Target, a DUF7832 domain-containing protein from Neisseriaceae: MHYDHISFHLDNYPQDLAPQQAAHHIGYYYAWAVSQNLHSEAASRLPTFHLLKNGYISGTTFVLSELGGGIDETCFNELGNRFTQYYYEDEDEGYGHFINDYFQALDLDSESGFYRTADAPEIQQKLNIVFQAAFEKWRNSLQ

Starting nanobody: QVQLQESGGGLVQPGGSLRLSCAASGTTRGFINMGWYRQAPGKERELVASIRLGRPNKYAESVEGRFTISRDNVKNTLYLQMNSLKPEDTAMYYCRDFFTDSWGQGTQVTVSS

The site combines helices bearing target Ile99, Phe103, Glu111 and Phe114 with an acidic loop around target Glu91. Binder Ile32 (CDR1), Leu53 (CDR2) and Phe99 (CDR3) lie against the helices, while binder Arg52 and Arg55 (CDR2) form salt bridges to that glutamate.

All structures and effects here come from computational prediction, not measurement. Numbering is sequential along each chain rather than by an antibody scheme. Mutations are always in the binder, and each variant is built on and compared with the template, the best design so far.

## Variant 1: L53I, F98E

The predicted annotation for L53I with F98E is affinity-reducing. Binder Ile53 keeps most of leucine's hydrophobic partners but loses target Phe103. In CDR3, Glu98 gives up the ring's packing on target Gly94 and Tyr95 and only grazes target Glu93. An acid probably suits this acidic loop poorly, though either mutation could be responsible.

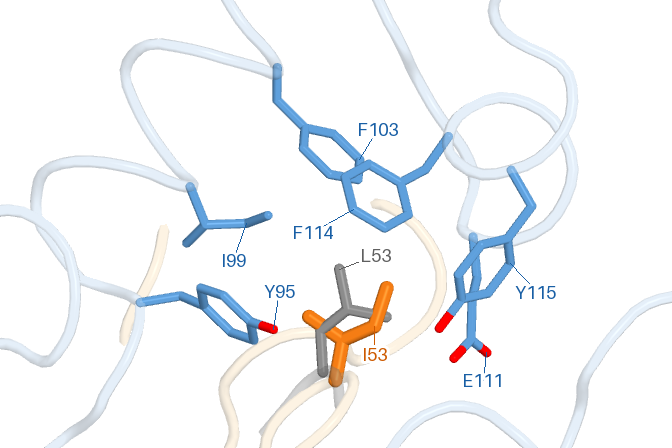
L53I near target Ile99, Phe103 and Phe114, with the old side chain gray, the new one orange and target residues blue. Here and below, any dashes link polar atoms that lie close in one sampled model; the text counts only contacts that most of the models share.

## Variant 2: I32A, F99R

I32A with F99R likely disfavors complex formation, by a large predicted margin. Binder Ala32 no longer reaches target Phe103 or Glu111. Binder Arg99 also leaves target Phe103 and merely brushes target Tyr95 and Asn100, so that ring loses nonpolar cover from both loops.

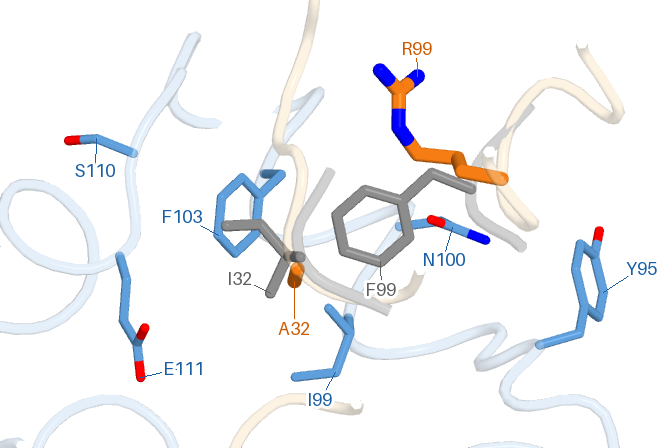
I32A and F99R with target Tyr95, Asn100, Phe103 and Glu111.

## Variant 3: I32L, F99R

With I32L and F99R in place, the binder is predicted to underperform the template. Binder Leu32 preserves the packing on target Phe103 and Glu111, while Arg99 trades target Asn100 and Phe103 for Tyr95. Only position 32 differs from variant 2, so the milder loss supports leucine's bulk over alanine there.

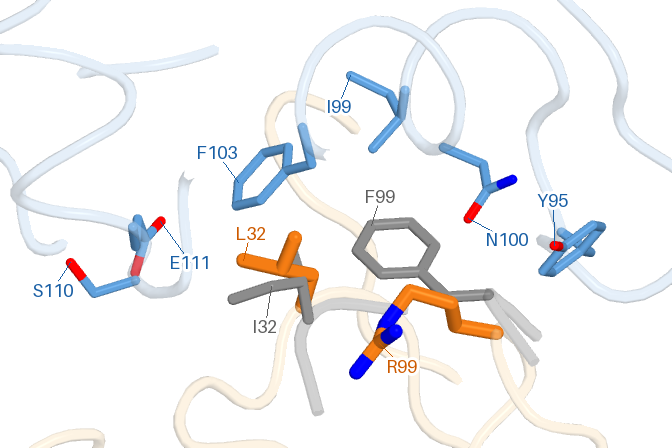
I32L and F99R with target Tyr95, Phe103 and Glu111.

## Variant 4: G30E, F99Y

G30E with F99Y is annotated as affinity-enhancing in the model. Binder Gly30 in CDR1 had no stable partner. Glu30 forms a main-chain hydrogen bond with target Asp109, rests on Ser110 and bonds to the backbone of Glu111, despite that residue's like charge. Binder Tyr99 keeps target Asn100 but not Phe103, and binder Arg29 loses its salt bridge to target Asp107. The new CDR1 attachment plausibly outweighs these losses. Both mutations enter the template.

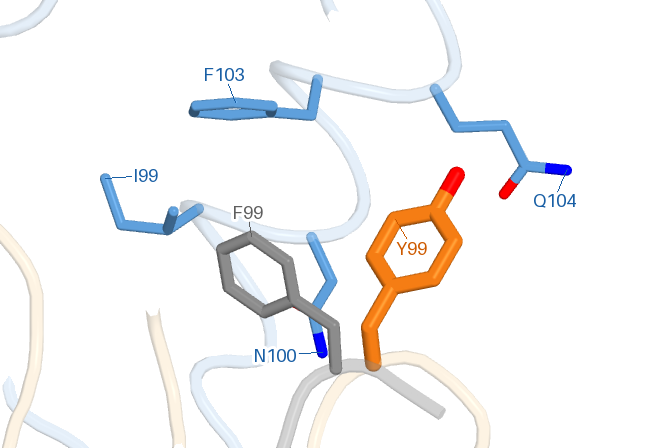
F99Y beside target Asn100, Phe103 and Gln104.

## Variant 5: R52G, F98Y, D101V

The set R52G, F98Y and D101V is expected to disfavor complex formation. Glycine removes binder Arg52's salt bridge to target Glu91 and its hydrogen bonds to the backbone of Glu89 and Asp90. Binder Arg55 loses its bridge too. Binder Tyr98 stays on target Tyr95 and gains a backbone bond to Asn100, while position 101 remains out of contact. Lost charge pairing is the likeliest cost.

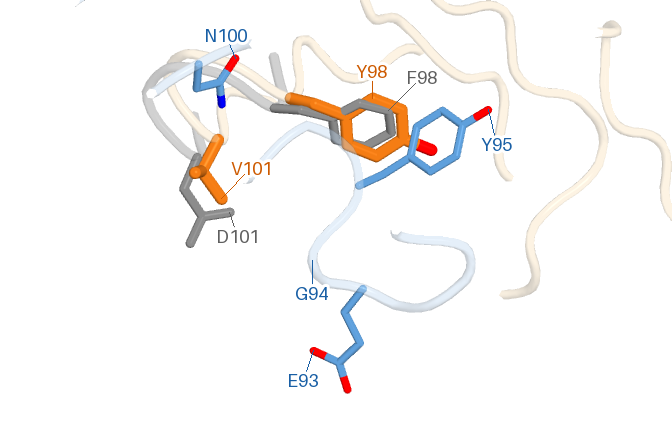
F98Y and D101V, with target Gly94, Tyr95 and Asn100.

## Variant 6: E30D, I32Q

Carrying E30D and I32Q, the binder appears to trail the template in the prediction. Binder Asp30 retains glutamate's hydrogen bonds and packing. Binder Gln32 keeps target Phe103 but loses Glu111, and binder Arg55 drops its salt bridge to target Glu91. A polar amide may be a poor substitute for isoleucine beside an aromatic ring.

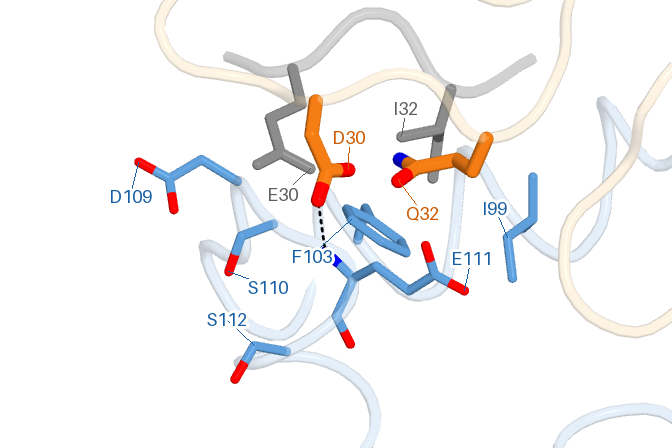
E30D and I32Q with target Phe103, Asp109, Ser110 and Glu111.

## Variant 7: E30S, I32A, Y99T

For E30S, I32A and Y99T, the computed annotation is affinity-reducing. Binder Ser30 holds target Asp109 and Ser110 but loses the bond to Glu111's backbone. Binder Ala32 again falls out of contact, and Thr99 exchanges target Asn100 for Phe103. Binder Arg29 regains target Asp107, apparently too little to offset the smaller side chains.

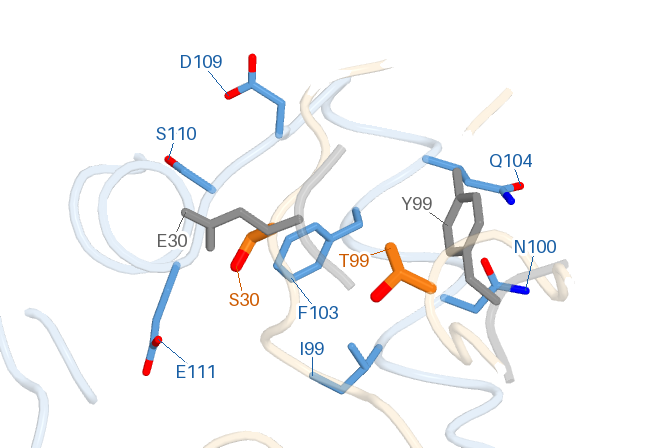
E30S and Y99T with target Asn100, Phe103, Ser110 and Glu111.

## Variant 8: E30H, G54I, Y99S

In the model, E30H, G54I and Y99S together strongly disfavor complex formation. In CDR2, Ile54 packs on target Asp4, Tyr88, Asp90 and Ile99, where glycine made only glancing contact. However, the pose shifts: binder His30 loses glutamate's attachments, Ser99 moves from target Asn100 to Tyr95, and Arg52 parts from target Glu91. Added packing at one position evidently cannot cover these losses.

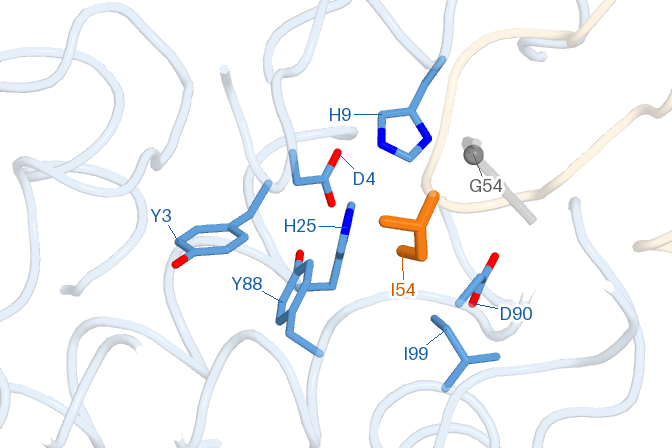
G54I among target Asp4, Tyr88, Asp90 and Ile99.

## Variant 9: I32V, R96Q

With I32V and R96Q in place, the modelled binder falls behind the template. Valine is one carbon shorter than isoleucine and scarcely reaches target Phe103 and Glu111. In CDR3, Gln96 loses the arginine's hydrogen bond and packing with target Tyr95. Lost reach at either position could explain the result.

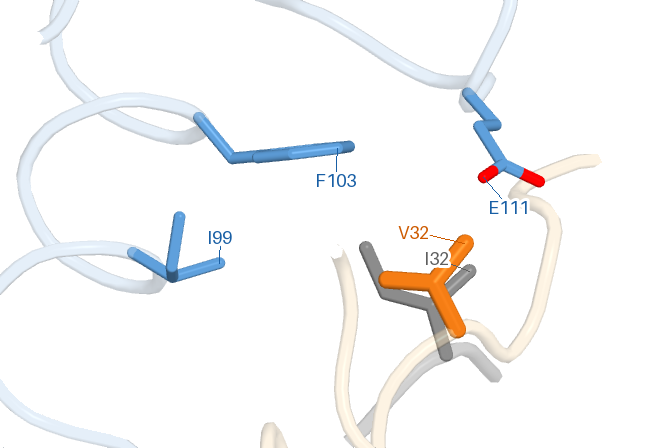
I32V facing target Ile99, Phe103 and Glu111.

## Variant 10: E30D, R55Y, F98L

E30D, R55Y and F98L earn a predicted annotation of affinity-reducing. Binder Asp30 keeps the existing contacts, and Leu98 stays on target Tyr95, leaving Gly94 but adding a backbone bond to Asn100. Binder Tyr55 engages target Tyr88 but cannot replace arginine's salt bridges to Glu89 and Glu91. Binder Arg52 loses its bridge as well, again suggesting that the acidic loop needs positive partners.

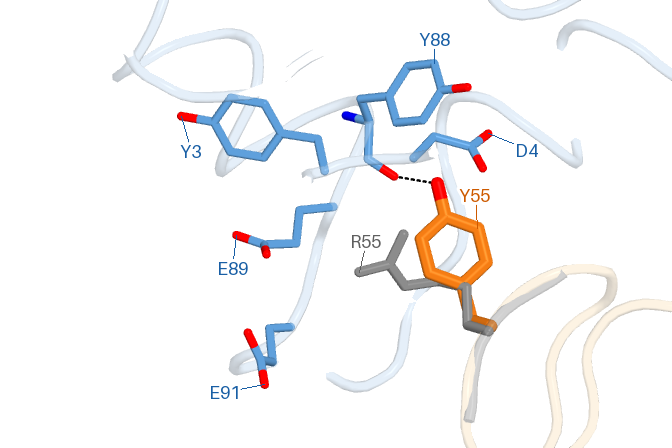
R55Y near target Tyr88, Glu89 and Glu91.

## Variant 11: G54N, N57I, K58R

The CDR2 mutations G54N, N57I and K58R likely favor complex formation, according to the model. Binder Asn54 packs on target Tyr88, Phe98 and Ile99 and hydrogen bonds to Tyr88's backbone, so it fills space while satisfying a polar group. Binder Arg58 packs on target Glu91, whose backbone lysine had bonded, and position 57 stays out of contact. Binder Leu53 and Arg55 gain backbone bonds with target His9 and His2, respectively. Asn54 is a plausible but unisolated contributor, and all three mutations join the template.

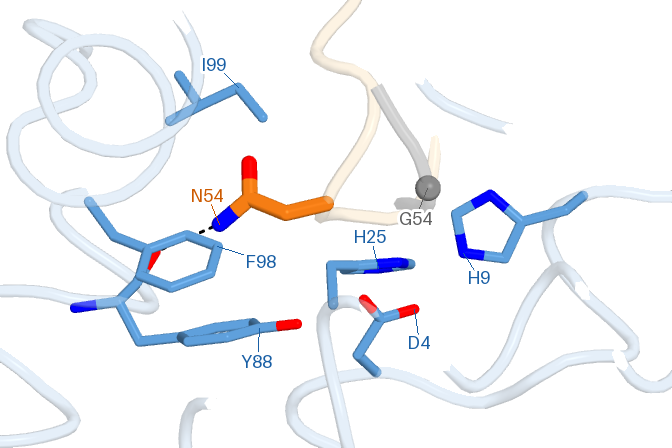
G54N with target Tyr88, Phe98 and Ile99, the old binder overlaid on the new pose.

## Variant 12: E30S, L53S, P56L

With E30S, L53S and P56L, the binder is predicted to fall far below the template. No reliable pose emerges, so new contacts cannot be read. In the template, binder Leu53 sits among target Ile99, Phe103 and Phe114, and Pro56 rests on target Phe8. Ser30 allowed a pose in variant 7, which casts suspicion on the CDR2 mutations.

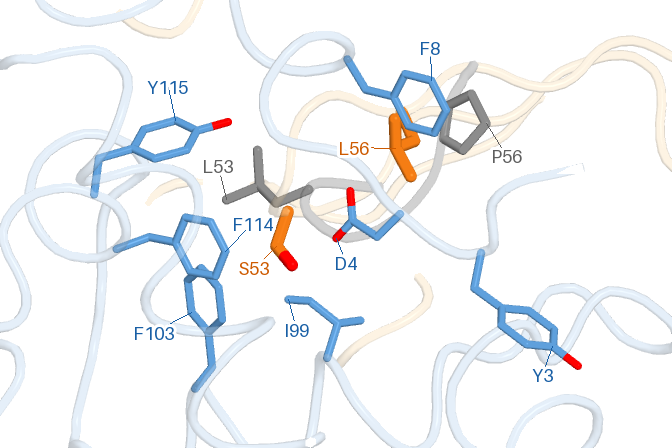
L53S and P56L overlaid on the earlier pose, with target Phe8, Ile99, Phe103 and Phe114.

## Variant 13: F31L, F98L

The modelled annotation for F31L with F98L is affinity-enhancing. Binder position 31 has no stable target contact before or after. Binder Leu98 packs on target Tyr95 rather than Gly94 and keeps the backbone bond to Asn100. Binder Asn33 gains a hydrogen bond to target Asn100, while Ile32 loses target Ser110 and Glu111. These trades do not clearly explain the gain, and Leu98 also appeared in the poorer variant 10. Both mutations are carried forward.

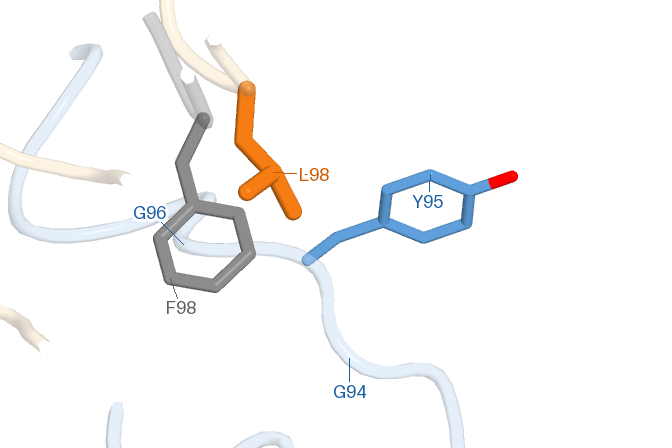
F98L beside target Gly94, Tyr95 and Gly96.

## Variant 14: E30G, N54G, R58K

The reversions E30G, N54G and R58K are computed to disfavor complex formation heavily. Binder Gly30 just skims target Asp109, Gly54 gives up target Tyr88, Phe98 and Ile99, and Lys58 lets go of target Glu91. The pose shifts, and binder Asn33 loses its contacts. This supports the three template residues as a group without ranking them.

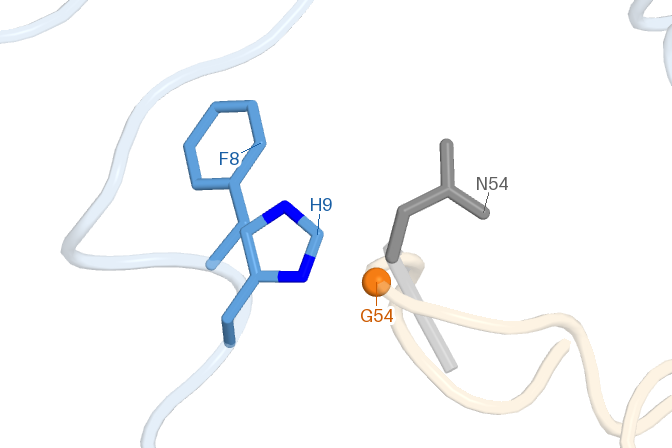
N54G near target Phe8 and His9, the old binder overlaid on the new pose.

## Variant 15: P56A, L98F, Y99N

With P56A, L98F and Y99N in place, the binder appears far weaker than the template in the prediction. Binder Ala56 loses target Phe8. Binder Asn99 only grazes target Asn100 and Gln104, where tyrosine packed on both and on Phe103. Binder Phe98 keeps leucine's contacts and adds target Gly94, but the pose shifts. Losing the rings at 56 and 99 is the more likely cause.

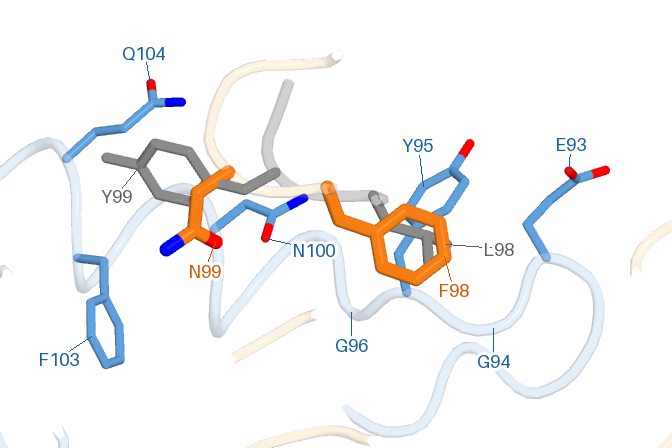
L98F and Y99N with target Tyr95, Asn100, Phe103 and Gln104.

## Variant 16: R29H, E30R, L53N

The predicted annotation for R29H, E30R and L53N is strongly affinity-reducing. The model finds no dependable pose. The mutations replace binder Arg29, which packed on target Asp109, reverse the charge at the position 30 attachment, and put an amide in Leu53's hydrophobic seat. As in variant 12, a polar residue at 53 accompanies loss of the pose, though position 30 changes in both.

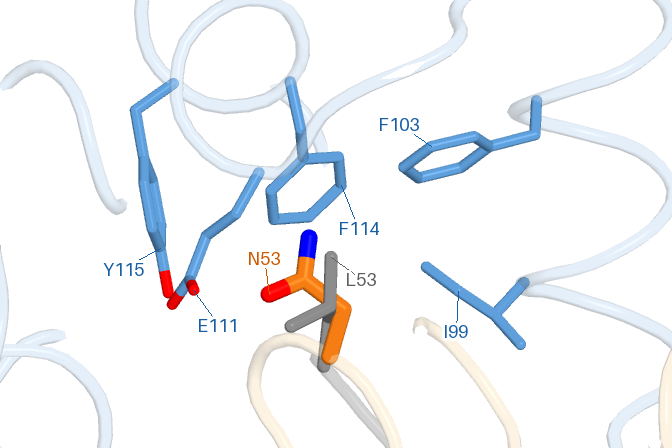
L53N overlaid on the earlier pose, with target Ile99, Phe103 and Phe114.

## The resulting design

Variant 13 is the best overall, with a confidently modelled interface and a predicted ranking far above the start. It carries G30E, F31L, G54N, N57I, K58R, F98L and F99Y.

Final nanobody: QVQLQESGGGLVQPGGSLRLSCAASGTTRELINMGWYRQAPGKERELVASIRLNRPIRYAESVEGRFTISRDNVKNTLYLQMNSLKPEDTAMYYCRDLYTDSWGQGTQVTVSS

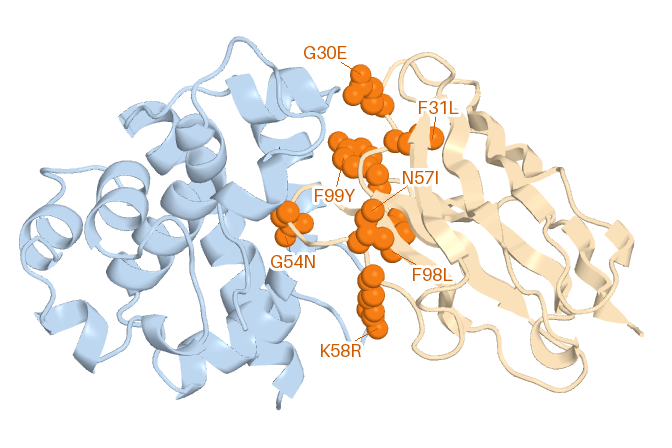
The final complex, with the target pale blue, the binder pale orange and side chains that differ from the start as orange spheres.

Mutations always came in groups, so most preferences are inferred. The predictions favor hydrophobic cover for target Ile99 and Phe103, supplied by binder Leu53 and Ile32, and an aromatic residue at binder position 99, by target Asn100, Phe103 and Gln104. Binder Leu98 on target Tyr95 and Pro56 on target Phe8 extend this packing.

On the polar side, they favor binder Glu30 against the backbone of target Asp109 and Glu111, Asn54 at target Tyr88, and arginines at 52, 55 and 58 along target Glu89 to Glu91. Framework Arg71 pairs with target Glu111 but is never varied.

The predictions argue against small or polar side chains at binder positions 32 and 53, nonaromatic ones at 99, an acid at 98, glycine at both 30 and 54, and removing the positive charges that face the target's acidic loop.